# Nanobody mutations at a strand edge of a Campylobacter concisus ATP-binding cassette protein

A binder at this site has to satisfy polar backbone groups while covering the greasy side chains around them. The target, an ATP-binding cassette domain-containing protein from Campylobacter concisus, presents a hydrophobic beta strand beside a helix, with a lysine at one end of the strand and an aspartate at the other. The binder is a 124-residue nanobody (VHH). All structures and binding effects here are computed rather than measured, and they may be mistaken.

Target sequence: MVRSSLRELISYPNKNEQNDSEIYKILARVGLNKFKNLDEILDYPKIMSEGEAQRLNFARVYLAKPKFLFLDEATSALDNTSAAKILKNLKSDFKELGVMMITHQRELFELFDEVIDIKSE

Starting nanobody: QVQLVESGGGLVQAGGSLRLSCAASGFTLSSYAMAWFRRAPGKEREFVAAIRSRTGRTIYTDSVKGRFTISRDHAKNTVSLQMNSLRPEDTAVYYCARPNLPSGSIRFEGFNYWGQGTRVTVSA

The predicted pose of the binder on its target:
């Protein structure tokens, strides 16, 4: 049984260095602002929808600040409007982040500098 | 403390071969997906190849498919990139990289750990 606080879950594997105001701002930025209690211990993988789990992964980007992000159907549980908003926010918030995305959501292609057709196997 | 050290770069003529090596320390190589990236002069860092932690399945960018082979050696805790049929456009600094999290899925990988890079120059 894996239980944690939301604070721990979005910071994993690192310790959280942000104050609560910044965490709530990040949650709002990725569309997870319905979660109000950062310290409540729950089995989040069991209570989150697939779309909420996908949004959580993007919240982790705001904390971990990687140099490159590889996404393989990472917004498939989100509608196109929500997925586009998250990606536009990342582009705006992280000018130097490289992103490679594999997706069937063709509506997202305009957000990328290059689009390459990759056969599924 | 995670450490990635690339080696094996150099100057080679077009059509030649090189084998890059990435020595990993501070973590168990088999627990993570591993990837090679490259940065050509004046360009952004681009993905080259990756190998999945559990399955050993590989992914390649189109321009290197059939010419490059990523592999790993668990005993030596190394990841290698065998580069055959090299072309001038393969000229770049090549980086070994590891994602932040151990792989349970390769669908979402943020790369935070990078080596210093090894330079590959392919002359005409």
């Amino acid at each position: 049984m894996v239980r944690s606080s939301l604070r721990e879950l979005i910071s994993y594997p690192n310790k959280n260095e942000q104050n609560d105001s910044e965490i709530y701002k990040i949650l709002a930025r990725v569309g997870l602002n319905k979660f109000k209690n950062l310290d409540e211990i729950l089995d989040y993988p069991k209570i989150m929808s697939e779309g909420e789990a996908q949004r959580l992964n993007f919240a982790r980007v705001y904390l971990a600040k990687p140099k490159f992000l590889f996404l393989d159907e990472a917004t498939s549980a989100l509608d196109n409007t929500s997925a586009a908003k998250i990606l536009k926010n990342l582009k705006s918030d992280f000018k130097e982040l490289g992103v490679m995305m594999i997706t069937h959501q063709r509506e997202l292609f305009e957000l990328f500098d290059e689009v390459i057709d990759i056969k599924s196997e | 403390q995670v450490q990635l050290v690339e080696s094996g770069g150099g100057l080679v003529q077009a059509g030649g071969s090189l084998r890059l090596s990435c020595a990993a320390s501070g973590f168990t190589l088999s627990s993570y997906a591993m990837a090679w990236f490259r940065r050509a002069p004046g360009k952004e860092r681009e993905f080259v190849a990756a190998i999945r932690s559990r399955t050993g399945r590989t992914i390649y960018t189109d321009s290197v498919k059939g010419r490059f082979t990523i592999s790993r050696d668990h005993a030596k805790n190394t990841v290698s990139l065998q580069m055959n049929s090299l072309r001038p456009e393969d000229t770049a600094v090549y980086y070994c990289a590891r994602p932040n999290l151990p792989s349970g899925s390769i669908r979402f990988e943020g790369f935070n750990y990078w080596g210093q890079g090894t330079r590959v120059t392919v002359s005409a």

Numbering runs sequentially along each chain and follows no antibody scheme. In the starting model, the binder's CDR3 loop forms backbone hydrogen bonds with target Lys67, Phe68, Phe70 and Asp72. Binder Phe37 and Trp114 in the framework rest against target Phe68, while binder Phe47 meets target Met100 and binder Ile59 meets target Phe70. Each trial mutates the baseline, meaning the best design so far, and is compared with it.

## Trial 1: Ile106Asn

Binder Ile106, in CDR3, only grazes target Phe70 and Asp72. Adding Ile106Asn to the binder should make binding tighter, and the variant becomes the baseline.

The asparagine makes similarly light contact, now with target Asn57. A polar side chain may suit a position that buries so little against the target, but these faint contacts do not establish the reason.

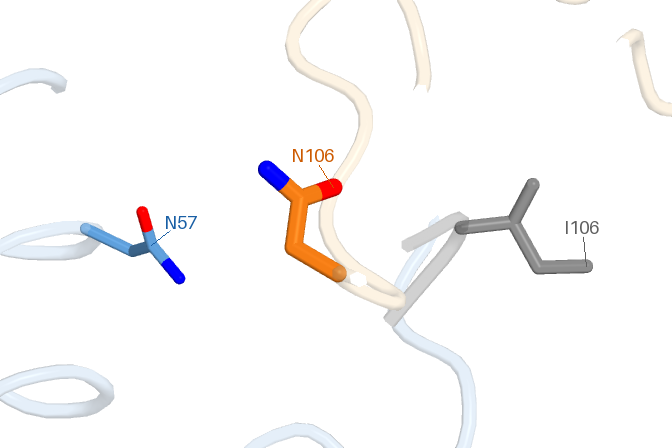
Ile106Asn with the old binder laid onto the new pose, showing the old side chain in gray, the new one in orange and target Asn57 in blue. Only one of the repeated predictions is pictured each time, with dashes for its possible hydrogen bonds; the text goes by what most predictions agree on, which may be fewer bonds.

## Trial 2: Phe111Val

Binder Phe111, in CDR3, pairs its backbone with those of target Lys67 and Phe68 and also lies against Phe68. For binding to the target, Phe111Val is predicted to be detrimental, so Phe111 stays.

The variant has no reliable modelled placement on the target. Valine is shorter and branches next to the backbone, so it probably cannot replace the support that the aromatic ring gives this part of the loop.

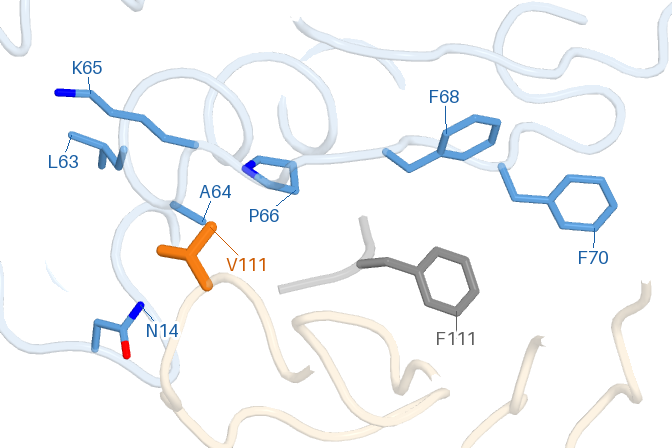
Phe111Val, with the variant laid onto the earlier design's pose, near target Ala64, Pro66, Phe68 and Phe70.

## Trial 3: Asn100Ile

Binder Asn100, early in CDR3, touches Pro13 in a target loop. With Asn100Ile, the binder's modelled hold on the target loosens, and the mutation is dropped.

Isoleucine still touches target Pro13, so the contacts leave the loss unexplained. The asparagine may help to shape CDR3 in a way that a branched hydrocarbon cannot.

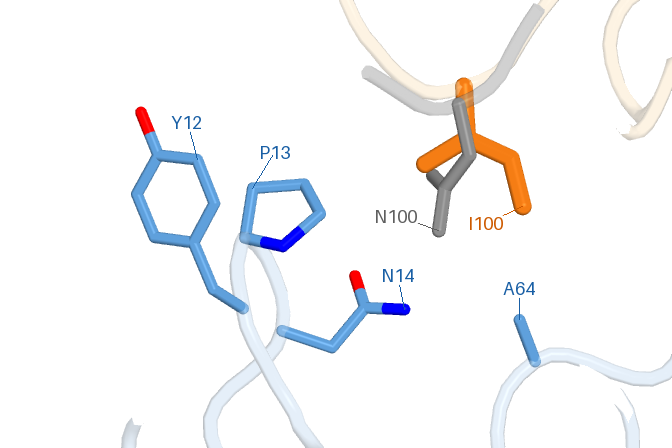
Asn100Ile beside target Tyr12, Pro13, Asn14 and Ala64.

## Trial 4: Gly110Ala

Binder Gly110 lies within the strand-pairing stretch of CDR3 and just brushes target Pro66, Phe68 and Leu69. As a variant of the baseline, Gly110Ala is expected to be a stronger binder. It is carried forward, giving Ile106Asn+Gly110Ala.

The alanine settles against target Pro66. Its methyl group probably fills a small gap, and replacing a flexible glycine may also lower the cost of ordering the loop on binding.

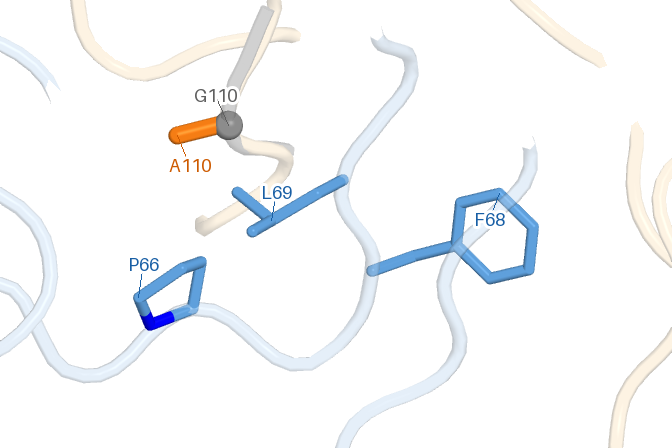
Gly110Ala with target Pro66, Phe68 and Leu69.

## Trial 5: Arg107Tyr

Binder Arg107, in CDR3, lies against target Asp72 and shares a backbone hydrogen bond with it. Engagement of the target by the Arg107Tyr variant is predicted to wane, and the baseline keeps arginine.

Tyrosine preserves both the backbone bond and the close contact. What it lacks is a positive charge beside the acidic side chain. This is a plausible cause, since the arginine forms a salt bridge with target Asp72 in the starting model.

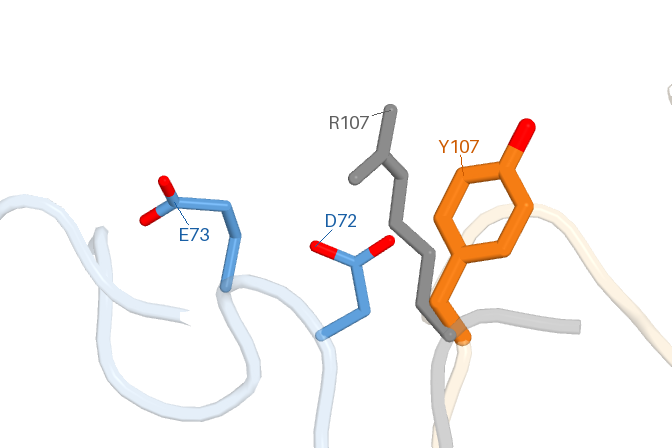
Arg107Tyr next to target Asp72 and Glu73.

## Trial 6: Phe108Tyr

Binder Phe108 reaches from CDR3 into a mostly hydrophobic pocket, formed by Asn57, Phe58 and Val61 of the target helix and Leu69 and Leu71 of the target strand. The mutation Phe108Tyr adds a hydroxyl to its ring. The computed outcome for binding is a decline, so the baseline stands.

Tyrosine keeps contact with target Asn57, Val61 and Leu69 but loses Phe58 and Leu71. A hydroxyl needs both room and a hydrogen-bond partner, and the ring probably shifts to accommodate it.

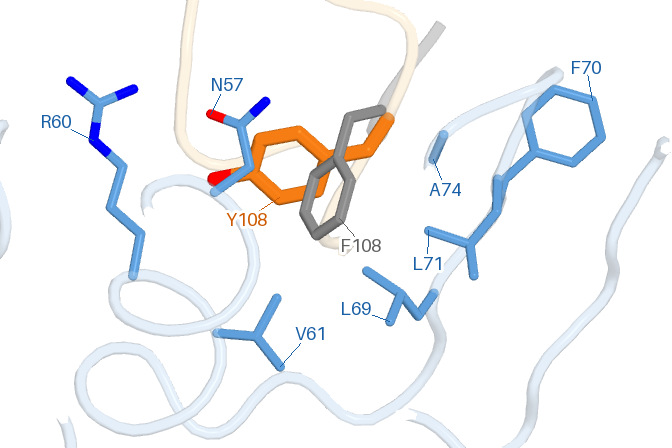
Phe108Tyr among target Asn57, Arg60, Val61, Leu69 and Leu71.

## Trial 7: Glu109Asn

Binder Glu109, in CDR3, meets the target through a backbone-to-backbone hydrogen bond with Phe70. Adding Glu109Asn to the binder should leave binding about the same, and the mutation is not carried forward.

Asparagine keeps that bond and leans on target Phe70, which binder Phe47 now reaches too. The added contacts bring no clear predicted benefit, and the glutamate's negative charge appears dispensable.

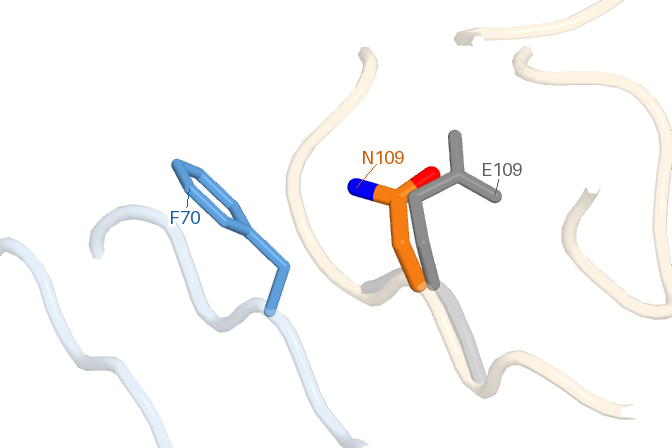
Glu109Asn alongside target Phe70.

## Trial 8: Phe108Thr

The ring of binder Phe108 spans target Asn57, Phe58, Val61, Leu69 and Leu71. For binding to the target, Phe108Thr is computed to be detrimental, and phenylalanine is retained.

Of those residues, threonine reaches only Leu71. A new contact between binder Phe111 and target Phe70 does not make up the difference. Together with the tyrosine result, this suggests that the pocket needs a side chain both large enough to fill it and nonpolar at its tip.

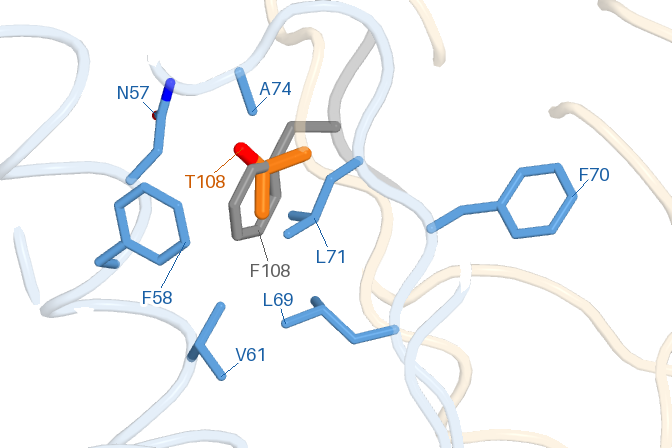
Phe108Thr with target Asn57, Phe58, Val61, Leu69 and Leu71.

## Trial 9: Phe111His

Binder Phe111 rests on target Phe68 and bonds to the backbone of target Lys67 and Phe68. With Phe111His, the predicted hold on the target loosens greatly. The baseline is unchanged.

The nanobody adopts a different pose, in which the histidine has no consistent target contact. Histidine is flat and aromatic but smaller and much more polar than phenylalanine, so a ring alone seems insufficient at this position.

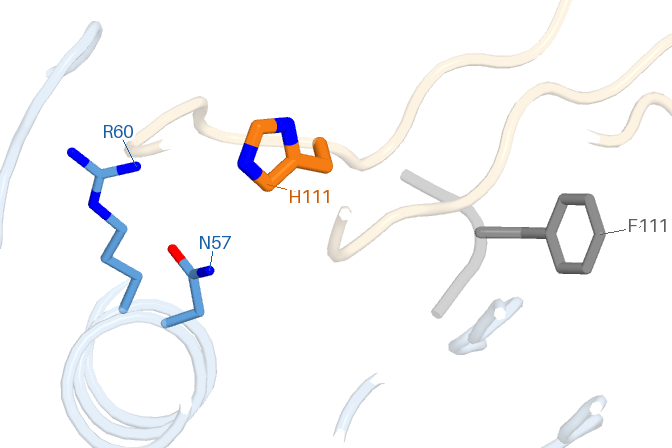
Phe111His, with the old binder laid onto the new pose, showing target Asn57 and Arg60.

## Trial 10: Phe111Ile

This mutation puts an aliphatic side chain where binder Phe111 touches target Phe68 and pairs with the target strand. As a variant of the baseline, Phe111Ile is expected to be a far weaker binder, and it is set aside.

No dependable bound arrangement emerges, so new contacts cannot be assigned. Valine and isoleucine offer hydrophobicity without a ring, and histidine offers a ring with little hydrophobicity. The position probably needs both properties.

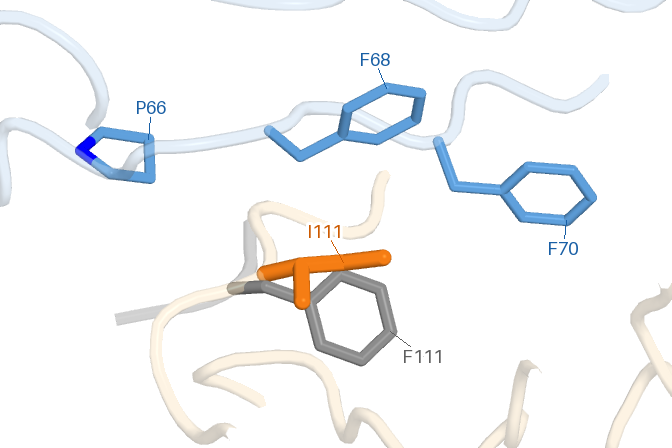
Phe111Ile near target Pro66, Phe68 and Phe70.

## Trial 11: Arg107Ile

Binder Arg107 sits against target Asp72, with their backbones hydrogen-bonded. Modelled engagement of the target by the Arg107Ile variant falls sharply, so arginine remains.

The variant's position on the target is too uncertain to interpret. Like tyrosine, isoleucine removes the positive charge. Its branching close to the backbone may also disturb the local fit, which could account for the larger penalty.

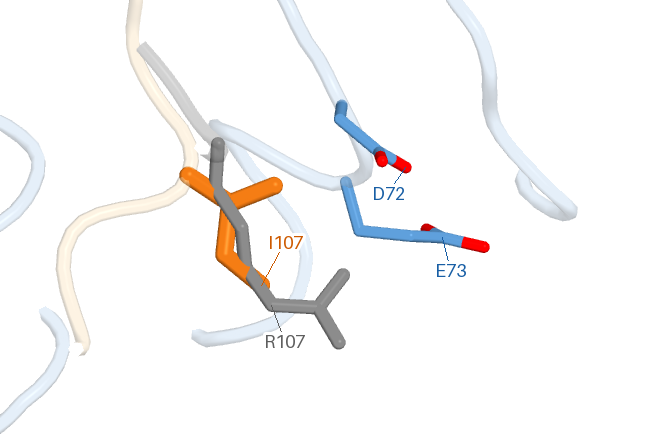
Arg107Ile with target Asp72 and Glu73.

## Trial 12: Glu109Val

The mutation Glu109Val places a short, branched side chain where the binder's glutamate pairs with the backbone of target Phe70. The predicted outcome for binding is a steep decline, and the variant is discarded.

The backbone bond survives and no new contact appears, so the contacts do not account for the loss. Removal of the charge is an unlikely cause, because asparagine is tolerated. Valine generally favors beta strands, but its branched shape may fit poorly in this one.

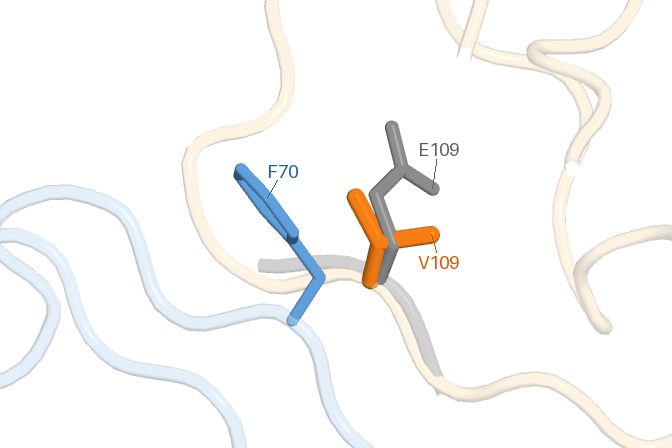
Glu109Val beside target Phe70.

## Trial 13: Asn112Asp

Binder Asn112, late in CDR3, hydrogen-bonds to the backbone of target Ala64 at the end of the helix and touches target Pro66. Adding Asn112Asp to the binder should make binding much weaker. It is not adopted.

Aspartate still touches target Pro66 but loses the hydrogen bond. Its shape is nearly that of asparagine, which points to the charge as the likely problem. A carboxylate is costly to strip of water beside a nonpolar surface, and a nearby backbone carbonyl would repel it.

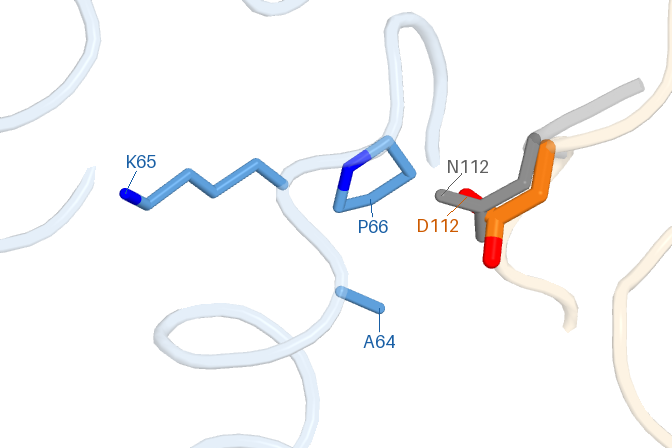
Asn112Asp near target Ala64, Lys65 and Pro66.

## Trial 14: Glu109Trp

Binder Glu109 contributes its backbone hydrogen bond with target Phe70. For binding to the target, Glu109Trp is predicted to be beneficial. The baseline becomes Ile106Asn+Glu109Trp+Gly110Ala.

Tryptophan keeps the bond and lies against target Phe70, and binder Phe47 also gains contact with that residue. Asparagine produces the same pairings without a predicted gain, so the difference probably lies in how much nonpolar surface is covered. The broad indole can shield a phenyl ring in a way that neither asparagine nor valine can.

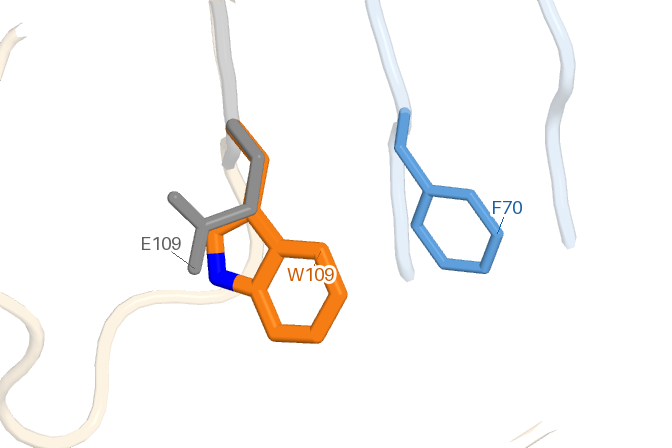
Glu109Trp with target Phe70.

## Trial 15: Asn112Val

In this baseline, binder Asn112 touches target Ala64 and Pro66 and hydrogen-bonds to the Ala64 backbone. With Asn112Val, the binder's computed hold on the target tightens, and the mutation is kept.

Valine gives up the hydrogen bond but stays against both residues, while binder Phe108 picks up contact with target Ala74. The patch appears to prefer a compact nonpolar partner. Aspartate and valine both lose the bond yet have opposite outcomes, which supports charge as the cause of the aspartate penalty.

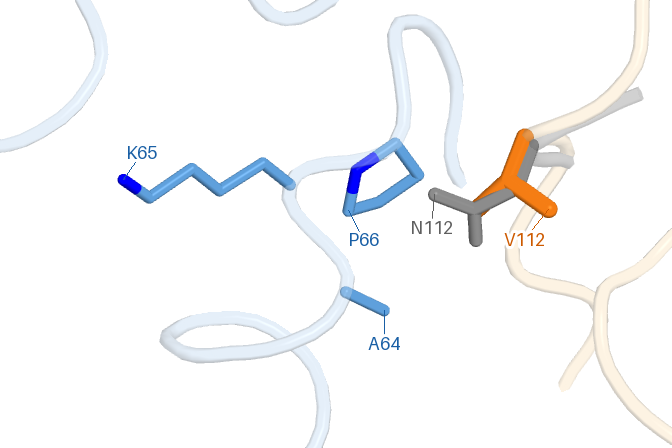
Asn112Val beside target Ala64, Lys65 and Pro66.

## Ile106Asn+Glu109Trp+Gly110Ala+Asn112Val

The best design of the series carries these four CDR3 mutations. It is predicted to bind far better than the starting nanobody, and its interface is modelled with confidence.

Final nanobody: QVQLVESGGGLVQAGGSLRLSCAASGFTLSSYAMAWFRRAPGKEREFVAAIRSRTGRTIYTDSVKGRFTISRDHAKNTVSLQMNSLRPEDTAVYYCARPNLPSGSNRFWAFVYWGQGTRVTVSA

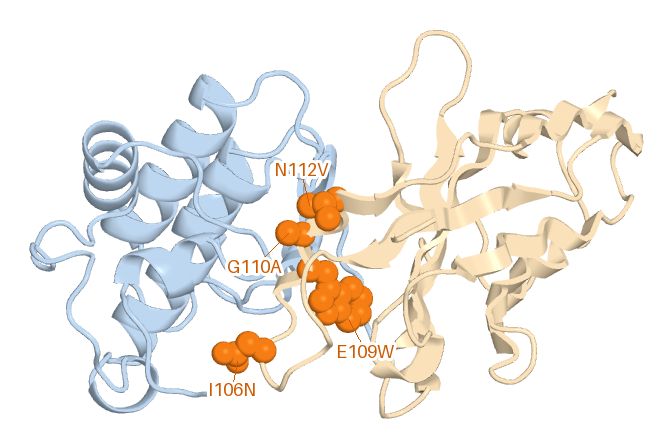
The whole final complex, with the target in pale blue, the binder in pale orange and the side chains of Ile106Asn+Glu109Trp+Gly110Ala+Asn112Val as orange spheres.

## What the target wants from a binder

The predictions favor a CDR3 that pairs with the target strand through the backbone of binder positions 107, 109 and 111 and surrounds those bonds with well-fitted side chains. Phenylalanine is preferred at binder position 108, in the pocket between helix and strand, and at 111, against target Phe68. Tryptophan at 109 covers target Phe70. Arginine is preferred at 107, and in the final model both it and binder Arg52 of CDR2 form salt bridges with target Asp72.

Around this core, the predictions favor small nonpolar residues near target Pro66, namely binder Ala110 and Val112, and asparagine over isoleucine at binder positions 100 and 106. Binder Phe37, Phe47, Ile59 and Trp114 complete the modelled cover over target Phe68 and Phe70, although no trial tests them.

The changes to avoid in the binder, on these predictions, are a hydroxyl-bearing or small residue at 108, a polar ring at 111, a negative charge at 112 and the loss of arginine at 107. Every beta-branched replacement tried at 107, 108, 109 and 111 also weakens predicted binding, so side-chain shape seems to matter along this strand as well as hydrophobicity.